The target is ribosomal silencing factor RsfS.

Target sequence: MTDTQFASLVNQHPAHQQLTTCLDIVQDALDDLKAKNITVLDVADMTEVMERIVIAEGTSTRHLKAVADHVAMKAKQAGFNPIGVEGQGTSDWTLIDLGAVVVHVMMPQARTFYDLEGLWQGESQRERIEKTS

Starting binder sequence: SKYEKLLDMIFDHMHKFALKAIKEEGLSKDDVESVEEEIELDEEDGAKILILTVRLKNGRVVVVRARLTKELRVVPGISTEWYNEDELN

Co-folded model of the target and the binder:
């Protein structure tokens, strides 16, 4: 199968067409409430369980919660019912699981500390601690 | 499999946190005695708890924990904690 044949099959797949719509809904919802530093990561070649990760920032804990709630609501209204929402009891990081798209709304310090972008993008700089036993 | 590759990626990321914690104490990889990677299942919700345990020659232990939902999402709260050897029986 050539690269051109593969691209044609992927573009016709229902999950790809739903993916673009879901991303548009998410990005519009984040923009509605002025979430900051929105980043979209393509992770489909690294995992079978999702295709895109969206990371955005709230400017305060109250704003973060409002953004996360708004994203979940807009996705649900558009037919993308959240599979799960994690971190609602925290003040600095909420995850909204929409299946093919997973959304992380974070405080800036949490975003830097947990470095999710490094997890999904930081390929060449990984170091493992070698066992001595 | 992509599942095993995902777990490896997450453990690689957790090693970064462990190494950072070790370096912050003025130590290095040369001070490491042993490294263990474990996966535990939280039977209440089907989550997986990935545990990286790094034991140092000086008797201290650093443990990094990450939690995956049953849908294999990395959730809030990758933790790094220090222990003394006798605290982890």
């Amino acid at each position: 199968m050539t690269d051109t044949q593969f691209a044609s099959l992927v573009n016709q797949h229902p999950a790809h067409q739903q993916l673009t719509t879901c991303l548009d809904i998410v990005q519009d919802a984040l923009d509605d409430l002025k979430a900051k530093n929105i980043t979209v990561l393509d992770v489909a070649d690294m995992t079978e369980v999702m295709e895109r990760i969206v990371i955005a920032e709230g400017t305060s804990t109250r704003h973060l919660k409002a953004v996360a709630d708004h994203v979940a609501m807009k996705a649900k209204q558009a037919g993308f019912n959240p599979i799960g929402v994690e971190g609602q009891g925290t003040s600095d990081w909420t995850l909204i699981d929409l299946g093919a798209v997973v959304v992380h709304v974070m405080m800036p310090q949490a975003r830097t500390f947990y470095d999710l972008e490094g997890l999904w993008q930081g390929e060449s700089q990984r170091e493992r601690i070698e066992k001595t036993s | 499999s992509k599942y095993e590759k995902l777990l490896d990626m997450i453990f690689d990321h957790m090693h970064k946190f462990a190494l950072k914690a070790i370096k912050e104490e003025g130590l290095s990889k040369d001070d490491v005695e042993s490294v263990e990677e474990e996966i535990e299942l939280d039977e209440e919700d089907g989550a997986k708890i990935l545990i990286l345990t790094v034991r140092l020659k000086n008797g201290r232990v650093v443990v990094v924990r990450a939690r995956l939902t049953k849908e294999l999402r990395v959730v809030p709260g990758i933790s790094t904690e220090w222990y003394n050897e006798d605290e982890l029986n």

Every structure and outcome here comes from computation, not from measurement.

When you put D12->S/K29->M/P76->L into the binder, predicted affinity falls sharply. On the binder's first helix, S12 loses the aspartate's salt bridge to target R128, though binder D8 forms one instead. In the loops, M29 gains contact with target I129, while L76 keeps target E86 but trades G87 and W93 for L95. The damage cannot be assigned to any one substitution, and the starting design remains the current lead.

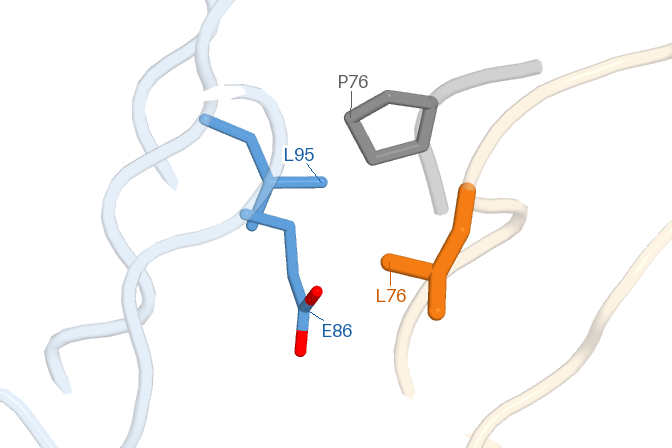
P76->L near target E86 and L95, with the old binder laid onto the new pose, the old side chain gray, the new one orange and target residues blue. In every panel, a dashed line is a polar contact in that particular model; the text counts only contacts that most of the models share.

In the modelling, S79->T appears to be neutral. Neither serine nor threonine at this strand position makes lasting contact with the target, so the extra methyl group presumably has nothing to engage. It is not kept.

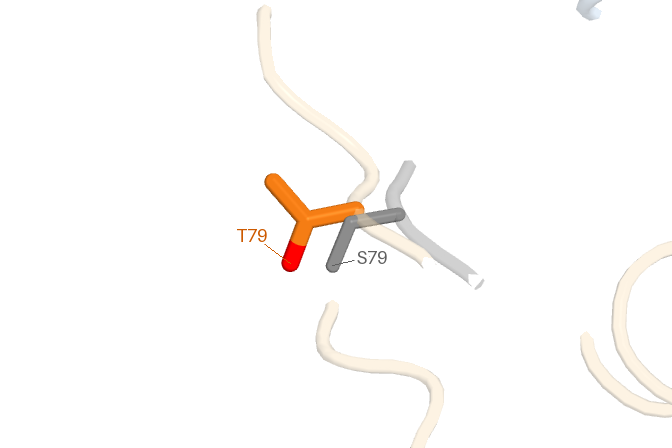
S79->T, with no target residue close enough to draw.

Should E71->I be adopted, the target is expected to be held much more weakly. The binder's loop glutamate rests against target I83, close to the like charge of target D97. Isoleucine keeps the I83 contact and removes that repulsion, which sounds helpful, so these contacts do not explain the loss. E71 stays for now.

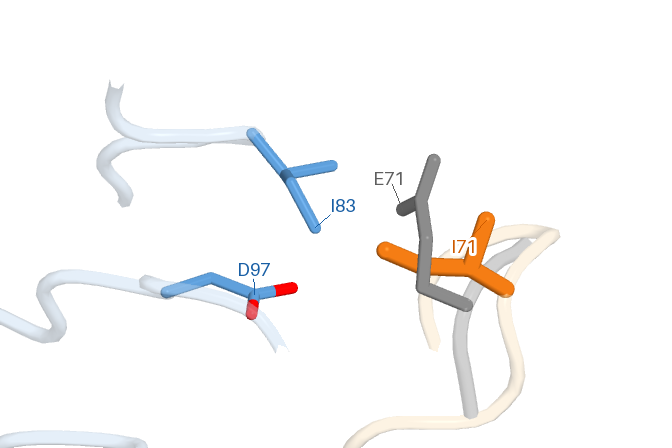
E71->I beside target I83 and D97.

With V61->A, the binder is predicted to hold the target more firmly. This strand position has no sustained target contact before or after, and no new contact appears elsewhere. The smaller side chain may act indirectly, through the binder's own packing. This design becomes the current lead.

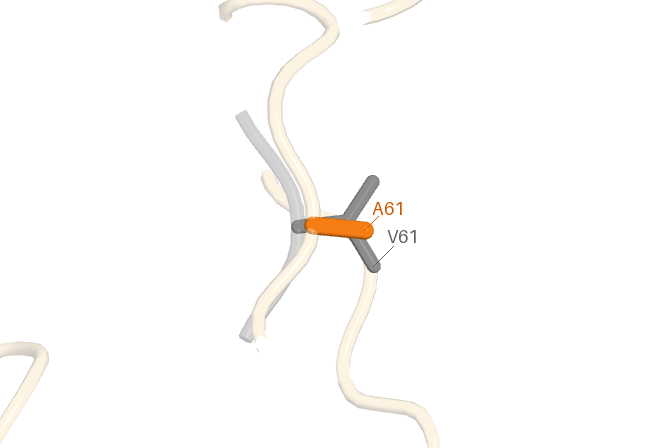
V61->A, with no target residue near enough to show.

Basically, K2->R pushes predicted binding downward. At the start of the binder's first helix, lysine lies against target E48. Arginine keeps that contact, adds one with target T47 and hydrogen-bonds to the backbone of target A44 and T47. The richer contacts leave the decline unexplained, and K2 is retained.

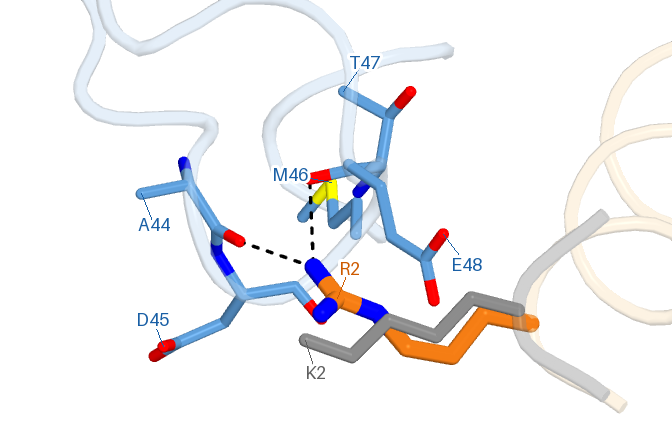
K2->R alongside target A44, D45, M46, T47 and E48.

In the next step, putting V75->S into the binder raises computed affinity. The loop valine sits against target E86, whereas serine only grazes E86 and W93. A small polar group may be a better neighbor for a carboxylate than a hydrophobic one is. S75 joins A61 in the current lead.

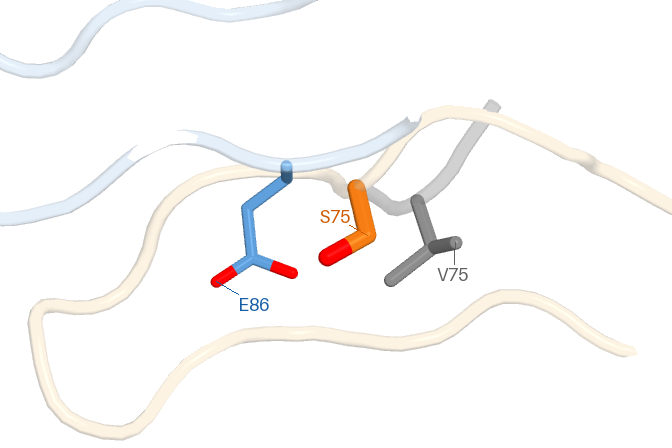
V75->S next to target E86.

K16->Y appears to compromise modelled binding. From the binder's first helix, lysine forms a salt bridge with target D115. Tyrosine has no positive charge to offer and finds no stable contact in its place, which is the likely cause. The current lead keeps K16.

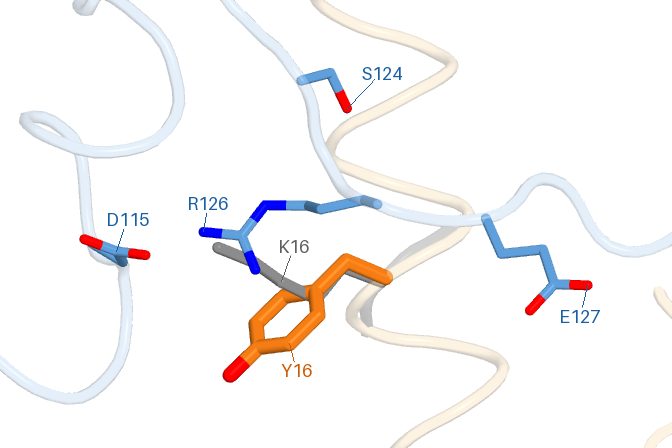
K16->Y with target D115, S124, R126 and E127.

Should K16->L/D30->G/P76->V be adopted, the predicted hold on the target will be far weaker. The variant cannot be placed reliably, so only the old contacts are informative. Binder K16 pairs with target D115, loop residue D30 has no regular partner, and P76 nestles against target E86, G87, W93 and L95. Losing both a salt bridge and a rigid, well-seated proline could be costly, but the effects cannot be separated. The set is discarded.

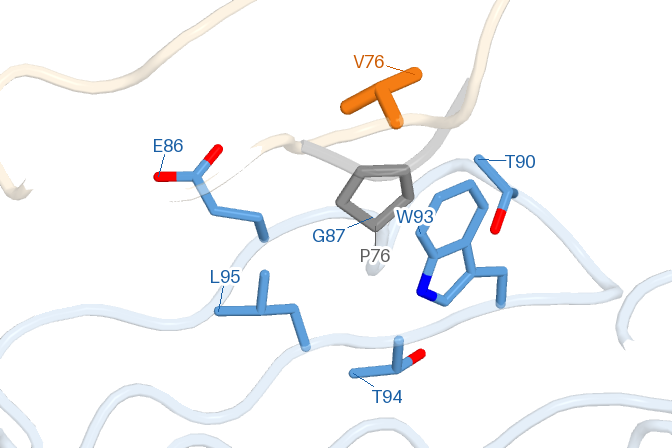
P76->V, with the variant laid onto the earlier design's pose, among target E86, G87, T90, W93, T94 and L95.

With F17->L, the modelled binder holds the target less firmly. Phenylalanine on the first helix meets the aromatic target residues F113 and Y114, while leucine merely brushes F113. Binder I78 picks up contacts with target W93 and the Y114 backbone, but these apparently do not make up for the ring's reach and broad face. F17 stays.

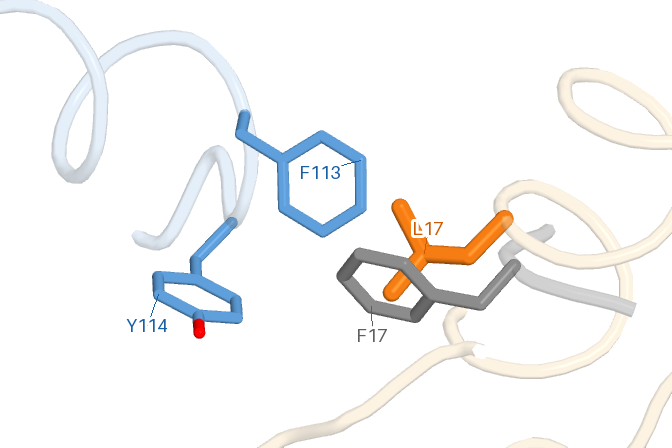
F17->L facing target F113 and Y114.

Basically, K29->H leaves predicted binding where it is. The binder's loop lysine hardly reaches target T132, and histidine settles against target I129 instead. Other binder residues already surround I129, so another may add little. The current lead is unchanged.

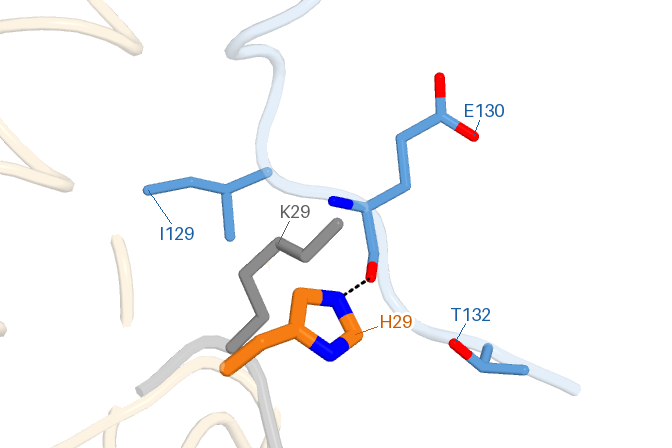
K29->H near target I129, E130 and T132.

When you put Y3->F into the binder, computed affinity holds. Neither ring at this first-helix position engages the target consistently, so the hydroxyl seems dispensable. A new backbone hydrogen bond between binder D8 and target R128 brings no evident benefit, and the substitution is left out.

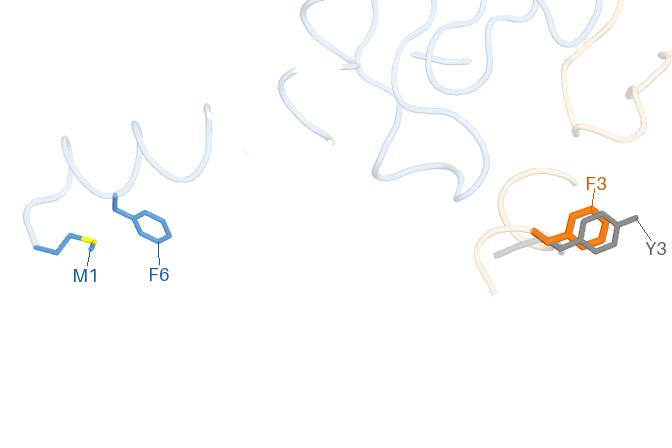
Y3->F with target M1 and F6.

By the calculations, D30->E appears to be neutral. It lengthens a binder loop side chain while preserving its charge, and neither version finds a steady partner on the target. D30 remains.

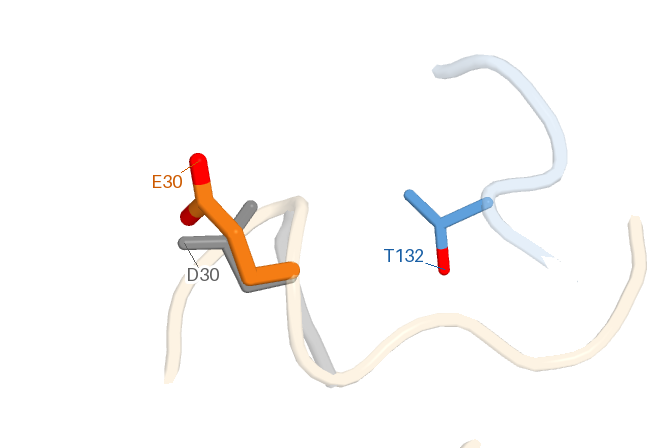
D30->E in the vicinity of target T132.

Should V35->I/L72->V/R73->V be adopted, the target is expected to be held about equally tightly. Binder R73, in a loop, forms a salt bridge with target D97, hydrogen-bonds to the backbone of target V49 and G99, and lies against M50, L95 and V102. V73 keeps only M50, and the neighboring V72 loosens the leucine's contact with target V49.

Meanwhile, I35 on the binder's first strand adds target E130 to its I129 contact, binder L6 reaches target M46 and T47, and binder I10 meets target L119. These gains may offset the losses, or the arginine may matter less than it looks. None of the substitutions is carried forward.

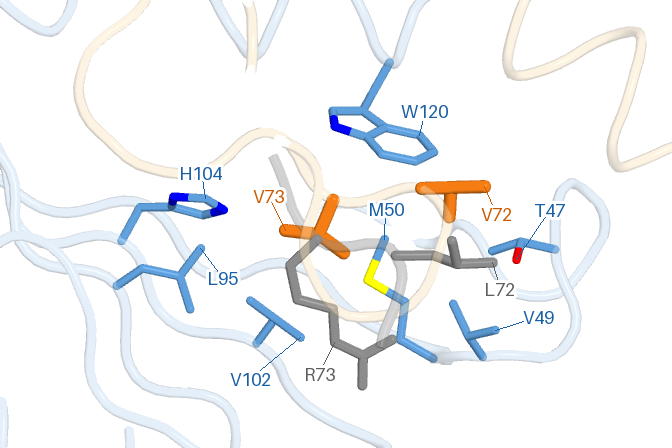
R73->V and L72->V amid target T47, V49, M50, L95, V102, H104 and W120.

With D12->E, the binder is predicted to hold the target about as firmly. The longer acid still touches target R128 but gives up both the salt bridge to it and the contact with target Q125. That particular bridge therefore seems optional, and the current lead simply keeps D12.

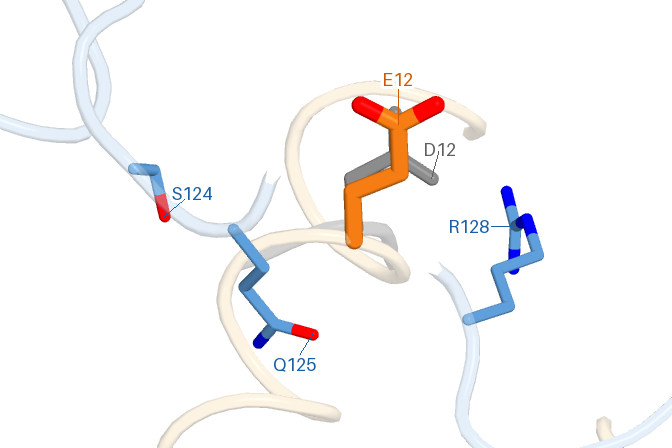
D12->E by target S124, Q125 and R128.

Basically, H13->V pushes predicted binding steeply downward. On the binder's first helix, histidine hydrogen-bonds to target S124 and the backbone of Y114 and D115, while resting on D115 and L119. The variant yields no dependable model of the complex. Valine's side chain cannot hydrogen-bond and is less suited to a helix, either of which could explain the result. H13 is retained.

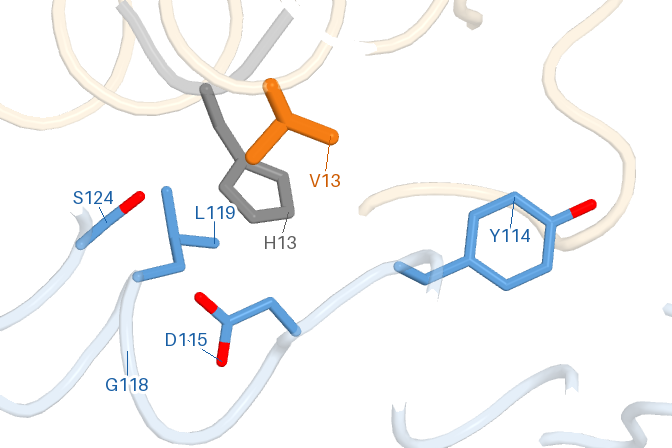
H13->V among target Y114, D115, G118, L119 and S124.

When you put F11->Q/D12->Q/G77->S into the binder, modelled affinity drops a long way. On the first helix, Q11 loses a faint contact with target R128, and Q12 still touches target Q125 and R128 but has no charge for a salt bridge. Loop residue S77 skims target W93, as glycine does, but no longer Y114.

Since D12->E sheds the same bridge without a clear cost, that loss alone is a poor explanation. The missing charge, aromatic ring or glycine flexibility could each contribute. The current lead stands.

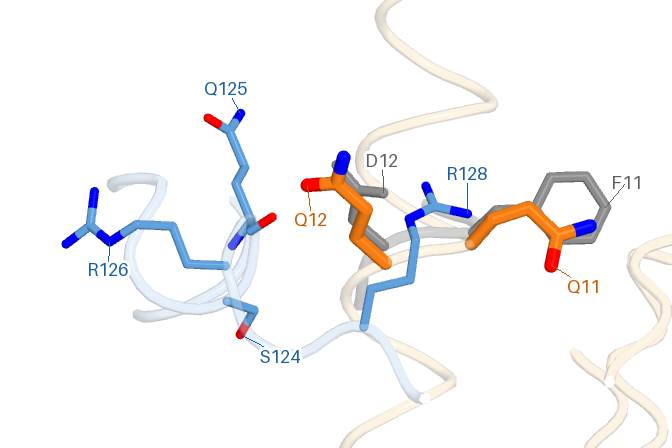
D12->Q and F11->Q near target S124, Q125, R126 and R128.

In the predictions, K5->E/I22->M/E71->Y appears to boost binding. On the binder's first helix, position 5 stays clear of the target and position 22 remains in glancing contact with target I129. Y71 keeps the contact with target I83 and removes the like charge near target D97. Elsewhere, binder K2 gains a hydrogen bond to the target D45 backbone, and binder L19 meets target E127.

Isoleucine at 71 also removes the charge yet fares badly, so charge relief is not a sufficient account. The aromatic shape may fit better, or the other substitutions may be responsible. All three enter the current lead.

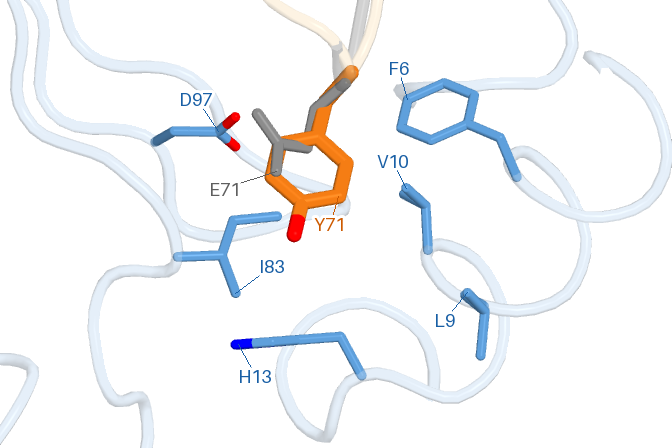
E71->Y with target F6, L9, V10, H13, I83 and D97.

Should E33->V be adopted, the predicted grip on the target will be about the same. Glutamate on the binder's first strand has no persistent target contact. With valine, a backbone hydrogen bond to target T132 appears, as does a salt bridge between binder R67 and target E86. Neither brings a clear gain, and E33 stays.

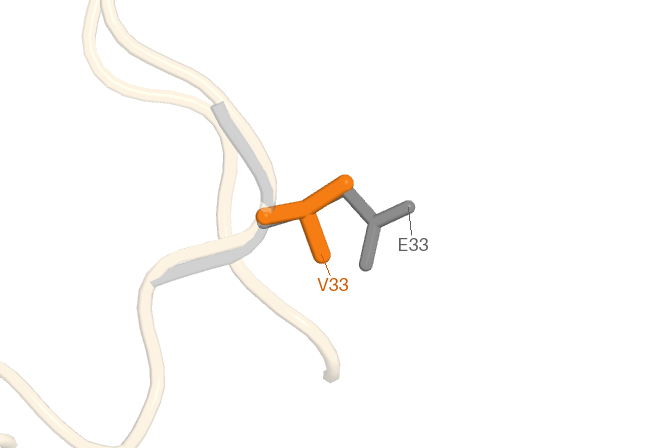
E33->V, with no target residue within drawing range.

The best design overall carries K5->E/I22->M/V61->A/E71->Y/V75->S. It is predicted to bind far better than the starting design, and its interface is modelled with confidence.

Final binder sequence: SKYEELLDMIFDHMHKFALKAMKEEGLSKDDVESVEEEIELDEEDGAKILILTVRLKNGRAVVVRARLTKYLRVSPGISTEWYNEDELN

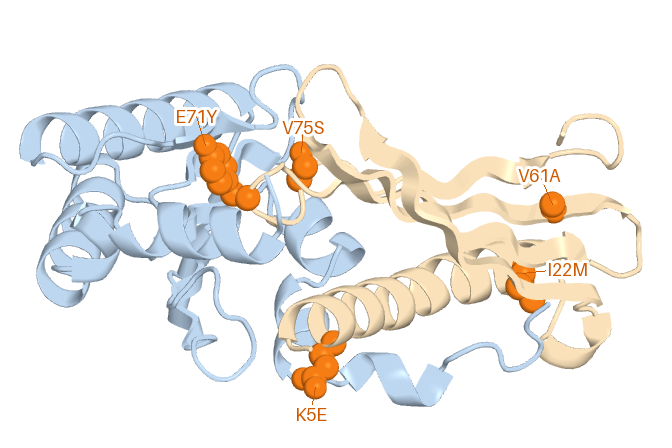
The whole final complex, with the target pale blue, the binder pale orange and side chains that differ from the start as orange spheres.

The predictions favor a binder whose first helix offers a hydrogen-bonding histidine at 13 to the target's Y114 and D115 backbone, a positive charge at 16 for target D115, and an aromatic ring at 17 for target F113 and Y114. Around this core, hydrophobic binder residues L6 and M9 cover target W120, and L19, V32, V35 and V54 enclose target I129, although these are largely untested. Either acid serves at binder position 12, beside target R128.

In the binder's loops, the predictions favor small, polar serine at 75 near target E86. They also lean toward proline at 76 against target W93 and tyrosine at 71 against target I83, though both rest on combined substitutions. Away from the interface, alanine is preferred to valine at 61.

The substitutions to avoid, by these predictions, are arginine at 2, valine at 13, tyrosine at 16, leucine at 17 and isoleucine at 71. Those tried singly at binder positions 3, 29, 30, 33 and 79 offer little, and extra contacts alone are no guarantee of tighter predicted binding.